Q: An arginine on a helix of the target, a DUF302 domain-containing protein from Aureimonas, is ringed by side chains from an 88-residue minibinder.

The target sequence: MQRILRTTLVAFAILGSMAAARAADGLNVRDATGSVEEAVSRLTAAIKDAGAKVVAVVDHAENARSVGKELPDTTLVIFGNPKLGTSLIEENSLVALDLPQKMLVWRDGETTKVGYLEPEVMATRYGIAPEAGPVSTMTAAMDRLANAAASPR

The starting binder: NEIIEALKEEIEELSDAIDYLDKAAWAVDDELIDLGDMEDKDEESAERRQRTMATLHRIAAILQTAIRALYAELFEVHEELAAEEAAQ

The two are predicted to dock like this:
């Protein structure tokens, strides 16, 4: 009974905090356990398990070093499912400017962060209903991938 | 230590459960995409397709809720493991 009550209170507080942070600017950001490299590895594995493909990995910290600058670890993972992406592009070709999907993993002080643009906000930019089936599917998919990146399994 | 080993076993069980539910959620998503792309022969087929899609959207929402709950518990068990390891 004590354990159930504590778990409920913690889960409620965590869920409330995550929802409030997400609503402000359409950017979903959450803390991730471990290093940027570890979170990227978990994300990459989850993308492959989902049947999607990693299209590119952009190492911004390495790029910064190539021009003589220092940046904490900052890695962008670009990935996609052509079935889902094509469905959105058929609605408005311009949405292809924001596809394939992407997720950023970066070091912020002592914390690793995972972030992405909510698909509902992306869809609204291109006149696609945020509650449309493909948008709802993508929203759920991004949440699952971000959880996989953030949590050791 | 028995406590640490028990917590690690619980993490493996929760992780397995998440994996099964994730696979189900991806399968539901894939079917929703396929149904959304389908062209209907007649009005009856269109109505049946729409009913099926509505059902699958509800199932996807249920799966999402369950997966989030499992991640919340997984987080709690990881916190307990960290505390036990620090006490070593």
């Amino acid at each position: 009974m004590q354990r159930i009550l504590r778990t409920t209170l913690v889960a409620f507080a965590i869920l409330g905090s995550m929802a409030a942070a997400r609503a402000a600017d359409g950017l979903n950001v959450r803390d991730a356990t471990g290093s940027v490299e570890e979170a990227v590895s978990r994300l990459t594995a989850a993308i492959k398990d989902a049947g999607a493909k990693v299209v590119a990995v952009v190492d911004h910290a390495e790029n910064a070093r190539s021009v003589g600058k220092e940046l904490p670890d900052t890695t962008l993972v670009i990935f996609g499912n052509p079935k889902l992406g094509t469905s959105l592009i058929e609605e408005n070709s311009l949405v292809a400017l924001d596809l394939p999907q992407k997720m950023l993993v970066w070091r912020d002080g002592e914390t690793t962060k995972v972030g992405y643009l909510e698909p509902e906000v992306m869809a609204t930019r291109y006149g696609i209903a945020p509650e449309a089936g493909p948008v709802s599917t993508m929203t759920a998919a991004m949440d699952r991938l971000a959880n996989a990146a953030a949590s050791p399994r | 230590n028995e406590i640490i080993e028990a917590l690690k076993e619980e993490i493996e069980e929760l992780s397995d459960a998440i994996d099964y539910l994730d696979k189900a959620a991806w399968a539901v998503d894939d079917e929703l995409i396929d149904l959304g792309d389908m062209e209907d022969k007649d009005e009856e087929s269109a109505e049946r397709r729409q009913r099926t899609m509505a059902t699958l959207h509800r199932i996807a929402a249920i799966l999402q809720t369950a997966i989030r709950a499992l991640y919340a518990e997984l987080f709690e068990v990881h916190e307990e493991l960290a505390a036990e390891e620090a006490a070593q």

How do the two fit together?

A: Every structure and outcome here is a computed prediction, untested by experiment. That arginine is the target's Arg144. The binder's first helix meets it with Ala25, Trp26 and Asp29, and the second with Gln64. On one side, binder Asp34 pairs with target Lys83; on the other, binder Asp19 and Asp22 pair with target Arg153. Each variant is compared with the parent sequence, the best design up to that point.

Q: Suppose the binder takes Glu13→Ile. What happens to binding?

A: Predicted binding stays put. Neither side chain keeps a steady contact with the target from this spot on the first helix. Elsewhere, binder Glu73 and Glu76 form salt bridges with target Arg6, to no evident benefit. The parent sequence stays.

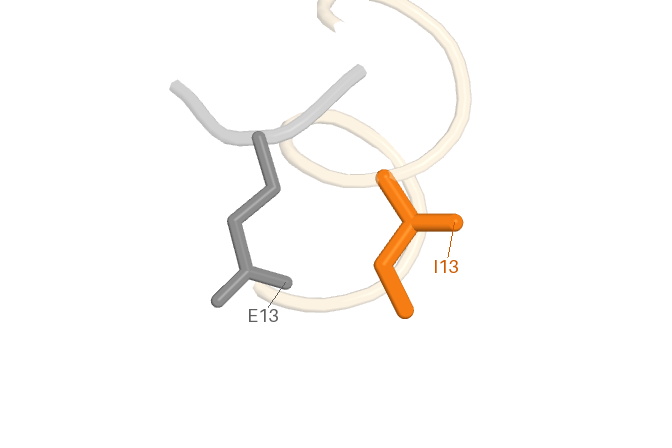
Glu13→Ile, with the old side chain gray and the new one orange; target residues, blue in these close-ups, are too distant to appear here. These views use one predicted model apiece and draw its polar contacts as dashes; the text counts only contacts that most of the models share.

Q: What would you expect Glu73→Met to do to the strength of binding?

A: Probably nothing. Glu73, on the second helix, only grazes target Thr7, and methionine finds no lasting partner. There seems to be little to lose here, and the change is not kept.

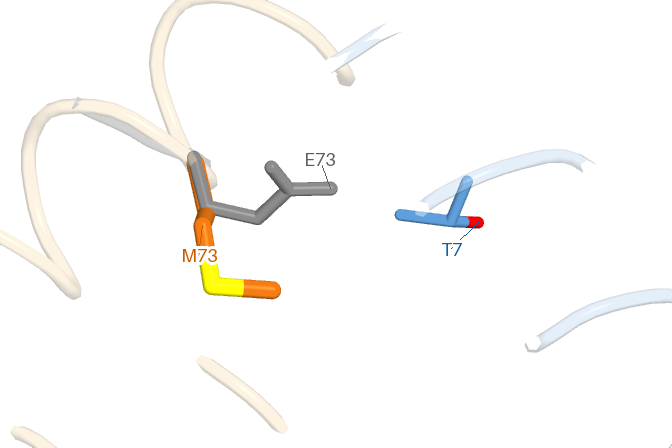
Glu73→Met beside target Thr7, with the old binder laid onto the new pose.

Q: How does Asp29→Asn change binding to the target?

A: It is predicted to erode binding severely. Asp29, on the first helix, rests against target Thr137 and forms a salt bridge with Arg144. With asparagine, the binder has no reliable placement on the target. Since the two side chains are nearly the same size, the missing negative charge is the likely cause. Asp29 stays.

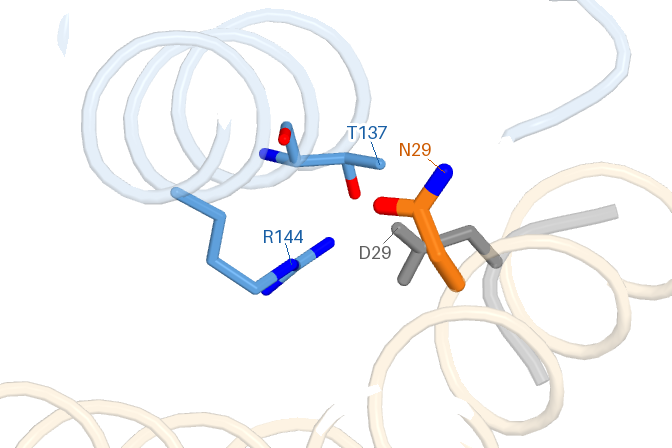
Asp29→Asn with target Thr137 and Arg144.

Q: Is binding enhanced by the Ala60→Arg variant?

A: Yes, greatly enhanced in the prediction. Ala60, on the second helix, has no steady target contact. Arginine hydrogen-bonds to target Ser136 and Thr137 and lies against Thr137 and Ala140, while binder Gln64 now packs against Arg144. Its length and hydrogen-bond donors appear to let it reach hydroxyl-bearing residues that alanine cannot. This variant becomes the parent sequence.

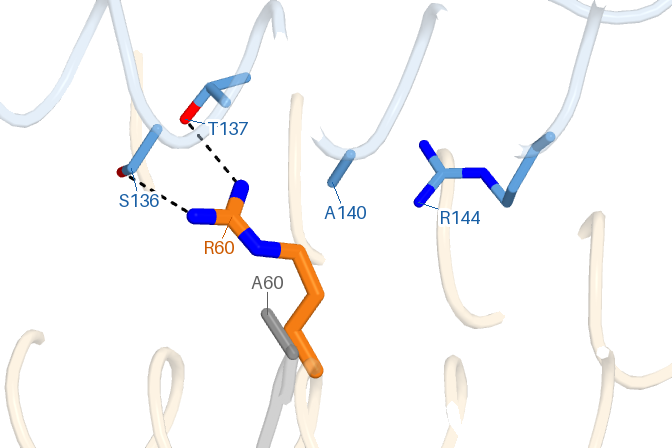
Ala60→Arg with target Ser136, Thr137, Ala140 and Arg144.

Q: What happens to binding if we go with Ile67→Leu?

A: Nothing much; predicted binding is roughly unchanged. Ile67, on the second helix, brushes target Arg144. Leucine, the same size but branched differently, settles against it more fully, yet the closer fit brings no clear advantage. The parent sequence keeps Ile67.

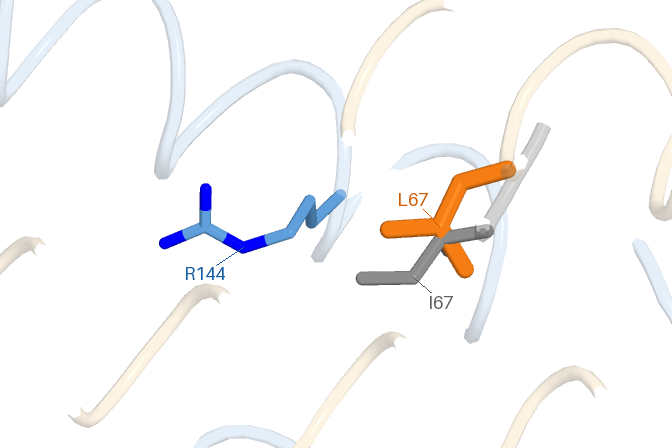
Ile67→Leu next to target Arg144.

Q: Say we introduce Tyr71→Ala. Where does that leave binding?

A: Predicted binding increases. Tyr71, on the second helix, lies against target Asn147, Ala148 and Ser151 and hydrogen-bonds to Arg153. Alanine retains only Asn147, but the binder shifts: its Ser15 now meets target Arg153, its Leu74 meets Ser151, and its Phe75 meets Asp31. The bulky ring may have been obstructing a better overall fit, despite its own contacts. Ala71 joins Arg60 in the parent sequence.

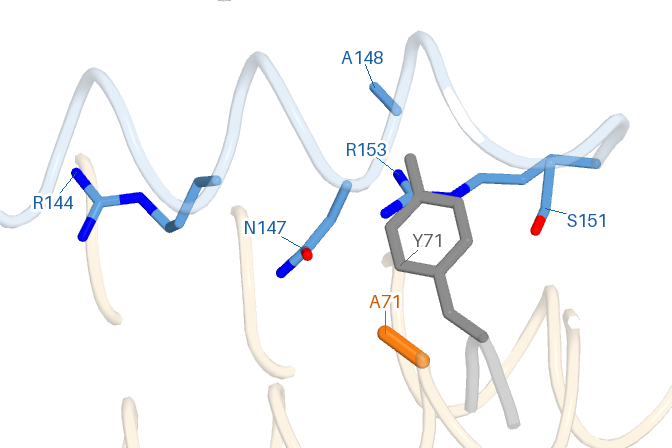
Tyr71→Ala with target Arg144, Asn147, Ala148, Ser151 and Arg153.

Q: What effect, if any, would you expect from Ala25→Glu?

A: It would probably weaken binding a great deal. Ala25, on the first helix, sits directly against target Arg144, and the glutamate variant yields no dependable bound arrangement. An acid beside an arginine sounds attractive, but there may be no room for one, and binder Asp29 already supplies a counter-charge. Ala25 stays.

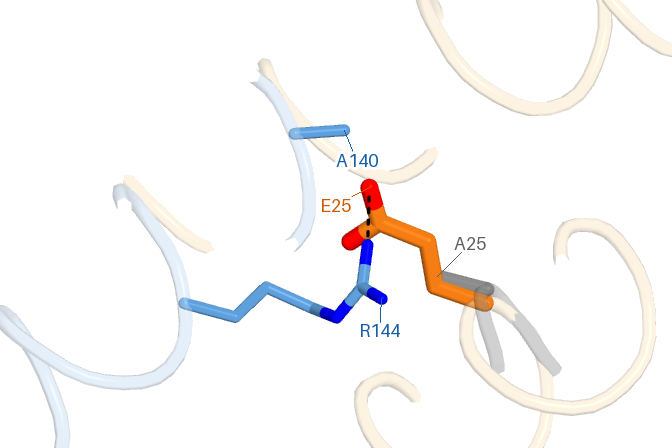
Ala25→Glu with target Ala140 and Arg144.

Q: Briefly, how does Glu10→His affect binding?

A: It leaves predicted binding as is. Glu10, early in the first helix, makes only glancing contact with target Arg3, and histidine has no steady partner. So faint an encounter of opposite charges seems to count for little. The change is set aside.

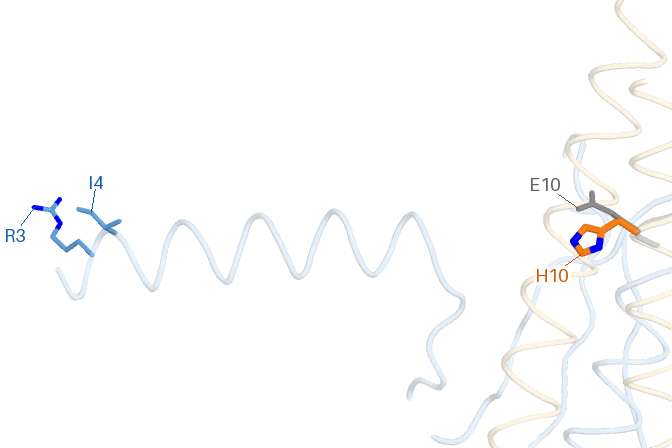
Glu10→His near target Arg3 and Ile4.

Q: Does the Phe75→Lys variant enhance binding?

A: No, predicted binding is sharply diminished. Phe75, on the second helix, covers target Asp31 and Ala32, where a strand runs into a loop. Lysine does not pair with Asp31 and only skims Ser151. Binder Ala71 also loses target Asn147, and Leu74 loses Ser151; new contacts from binder Asp37 to Ser87 and Ile67 to Arg144 do not compensate. A flexible, charged chain seems a poor substitute for the flat ring, so Phe75 stays.

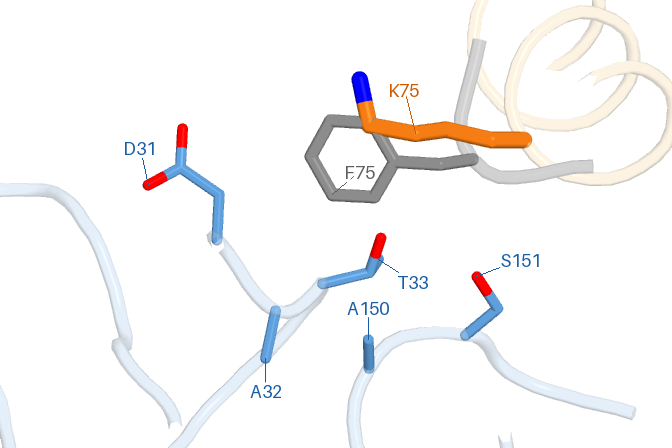
Phe75→Lys with target Asp31, Ala32, Thr33, Ala150 and Ser151.

Q: And what happens with Phe75→Ala?

A: Predicted binding gets much weaker. Alanine has no steady target contact, the binder shifts, and its Ala71 and Leu74 again lose their partners. Since a small neutral residue suffers too, lysine's charge is unlikely to be the whole explanation. The ring probably anchors this end of the helix, and it is retained.

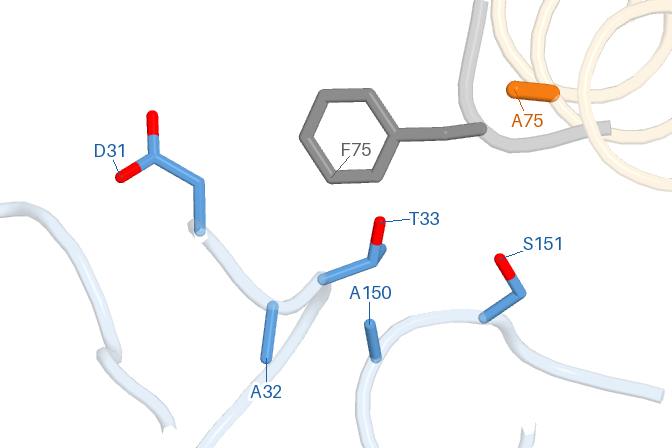
Phe75→Ala with target Asp31, Ala32, Thr33, Ala150 and Ser151.

Q: If the change is Ile67→Val, what happens to binding?

A: Predicted binding decreases. In the current parent sequence, Ile67 lightly touches target Arg144 and Asn147. The shorter valine grazes only Asn147, while binder Asp22 comes against Arg144. Given that leucine was tolerated, side-chain size may matter here, though such light contacts explain the result only partly. Ile67 stays.

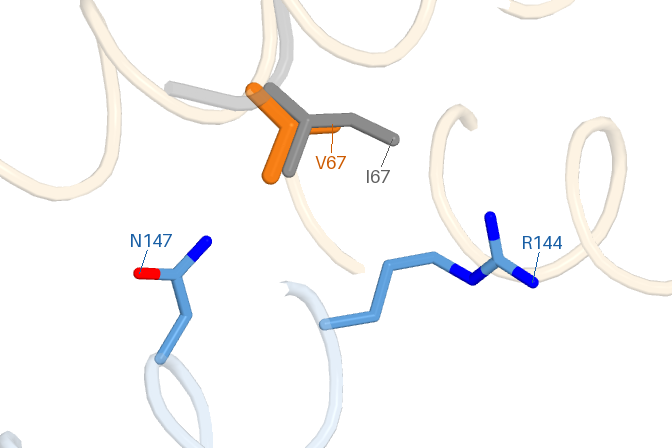
Ile67→Val with target Arg144 and Asn147.

Q: What would you expect Glu9→Lys to do?

A: Probably nothing to binding. The change reverses a charge early in the first helix, but neither residue steadily engages the target. The parent sequence is unchanged.

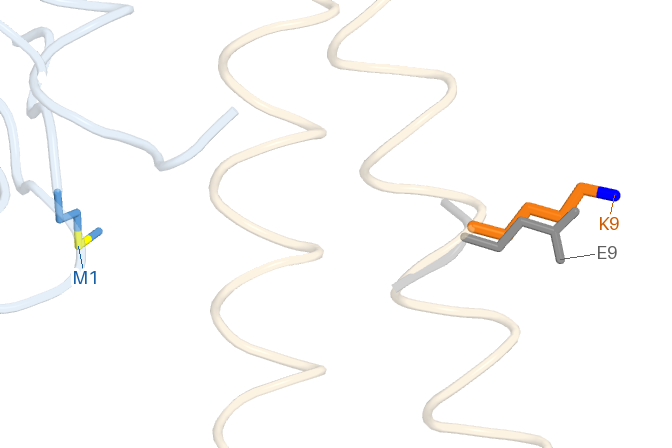
Glu9→Lys with target Met1.

Q: Explain how His78→Phe changes binding.

A: It is predicted to erode binding badly. His78, late in the second helix, rests on target Pro152 and hydrogen-bonds to its backbone. Phenylalanine still meets Pro152 and adds Thr33, while binder Phe75 gains Thr33 and Ile67 gains Arg144. But its ring cannot make that hydrogen bond, which apparently matters more than the extra packing. His78 stays.

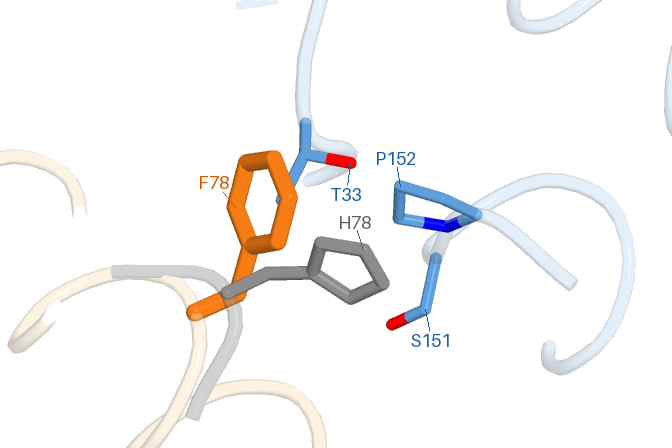
His78→Phe with target Thr33, Ser151 and Pro152.

Q: Is binding enhanced by Ala69→Val?

A: No, it is essentially unaltered in the prediction. Neither alanine nor valine holds a contact with the target from this place on the second helix, so the added hydrophobic bulk seems to go unused. It is not carried forward.

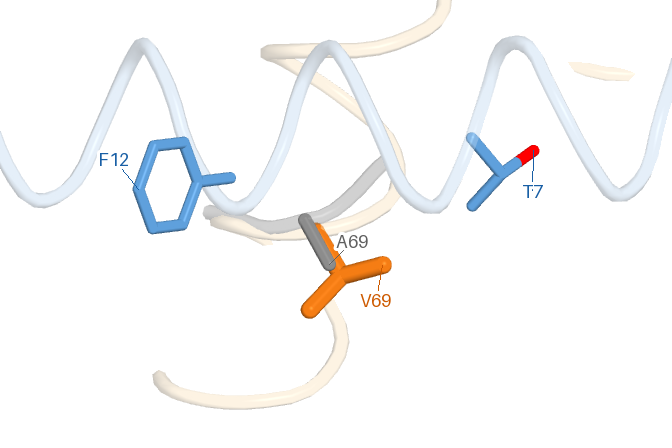
Ala69→Val with target Thr7 and Phe12.

Q: What happens to binding if we choose Asp29→Arg?

A: Predicted binding gets far weaker, and no trustworthy placement emerges. The change removes the aspartate that touches target Thr137 and pairs with Arg144, putting a long, like-charged side chain in its place. Repulsion and crowding may contribute, but the asparagine variant suggests that losing the acid is enough. Asp29 is kept.

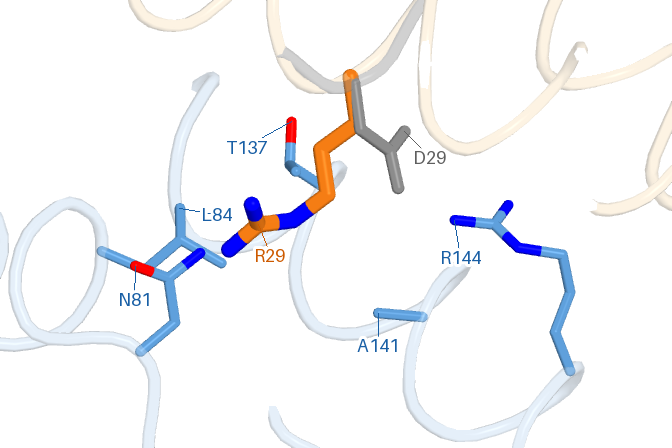
Asp29→Arg, laid onto the earlier design's pose, with target Asn81, Leu84, Thr137, Ala141 and Arg144.

Q: Suppose we introduce Ala25→Asp. What happens then?

A: Predicted binding decreases steeply. As with glutamate, replacing the methyl group that lies against target Arg144 leaves the binder without a convincing position. Even the shorter acid seems unsuited to this spot, although these variants cannot separate size from charge. Aspartate's poor helix-forming tendency may add to the cost. Ala25 stays.

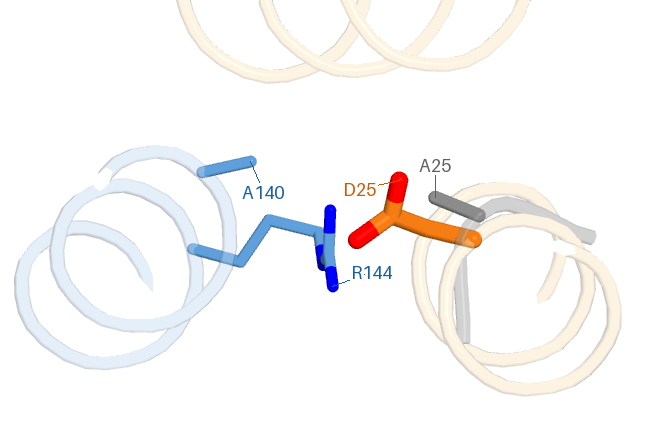
Ala25→Asp, laid onto the earlier design's pose, with target Ala140 and Arg144.

Q: Which design comes out best overall?

A: The one carrying Ala60→Arg and Tyr71→Ala. It is predicted to bind far better than the starting binder, and its interface is modelled with confidence.

Its sequence: NEIIEALKEEIEELSDAIDYLDKAAWAVDDELIDLGDMEDKDEESAERRQRTMATLHRIRAILQTAIRALAAELFEVHEELAAEEAAQ

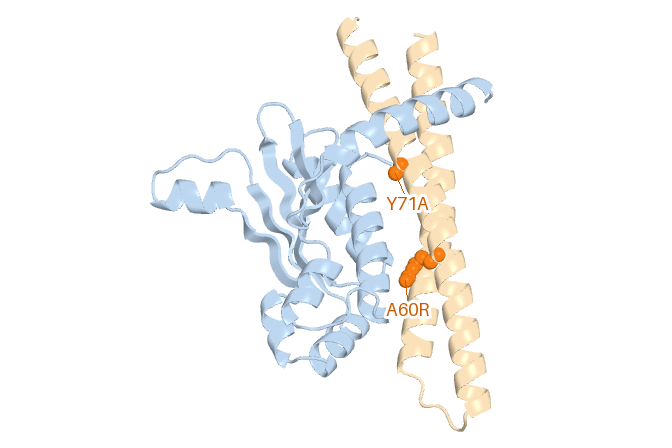
The whole final complex, with the target pale blue, the binder pale orange and the side chains that differ from the start as orange spheres.

Q: So what does this target want from a binder?

A: Around target Arg144, the predictions favor an acid at binder position 29, a small alanine at 25, and a hydrophobic side chain the size of isoleucine or leucine at 67. They favor arginine at binder position 60, long and polar enough to reach target Ser136 and Thr137. Farther along that helix, they favor a small residue at 71, an aromatic ring at 75 against target Asp31 and Ala32, and histidine at 78 to hydrogen-bond with the backbone of target Pro152.

Other modelled contacts were never varied, so their importance is less certain. Binder Trp26 lies among target Ala50, Ala141, Arg144 and Leu145, and binder Ile33 against Lys83, Leu84 and Thr137. Binder Gln64 hydrogen-bonds to target Asp143 and Arg144. Salt bridges join binder Asp19 and Asp22 to Arg153, Asp34 to Lys83, and Arg68 to Asp143.

The predictions argue against neutralizing or reversing the binder's charge at 29, putting an acid at 25, shortening 67, removing the ring at 75 or giving up the hydrogen bond at 78. The changes tried at binder positions 9, 10, 13, 69 and 73, which have little contact with the target, make no appreciable predicted difference.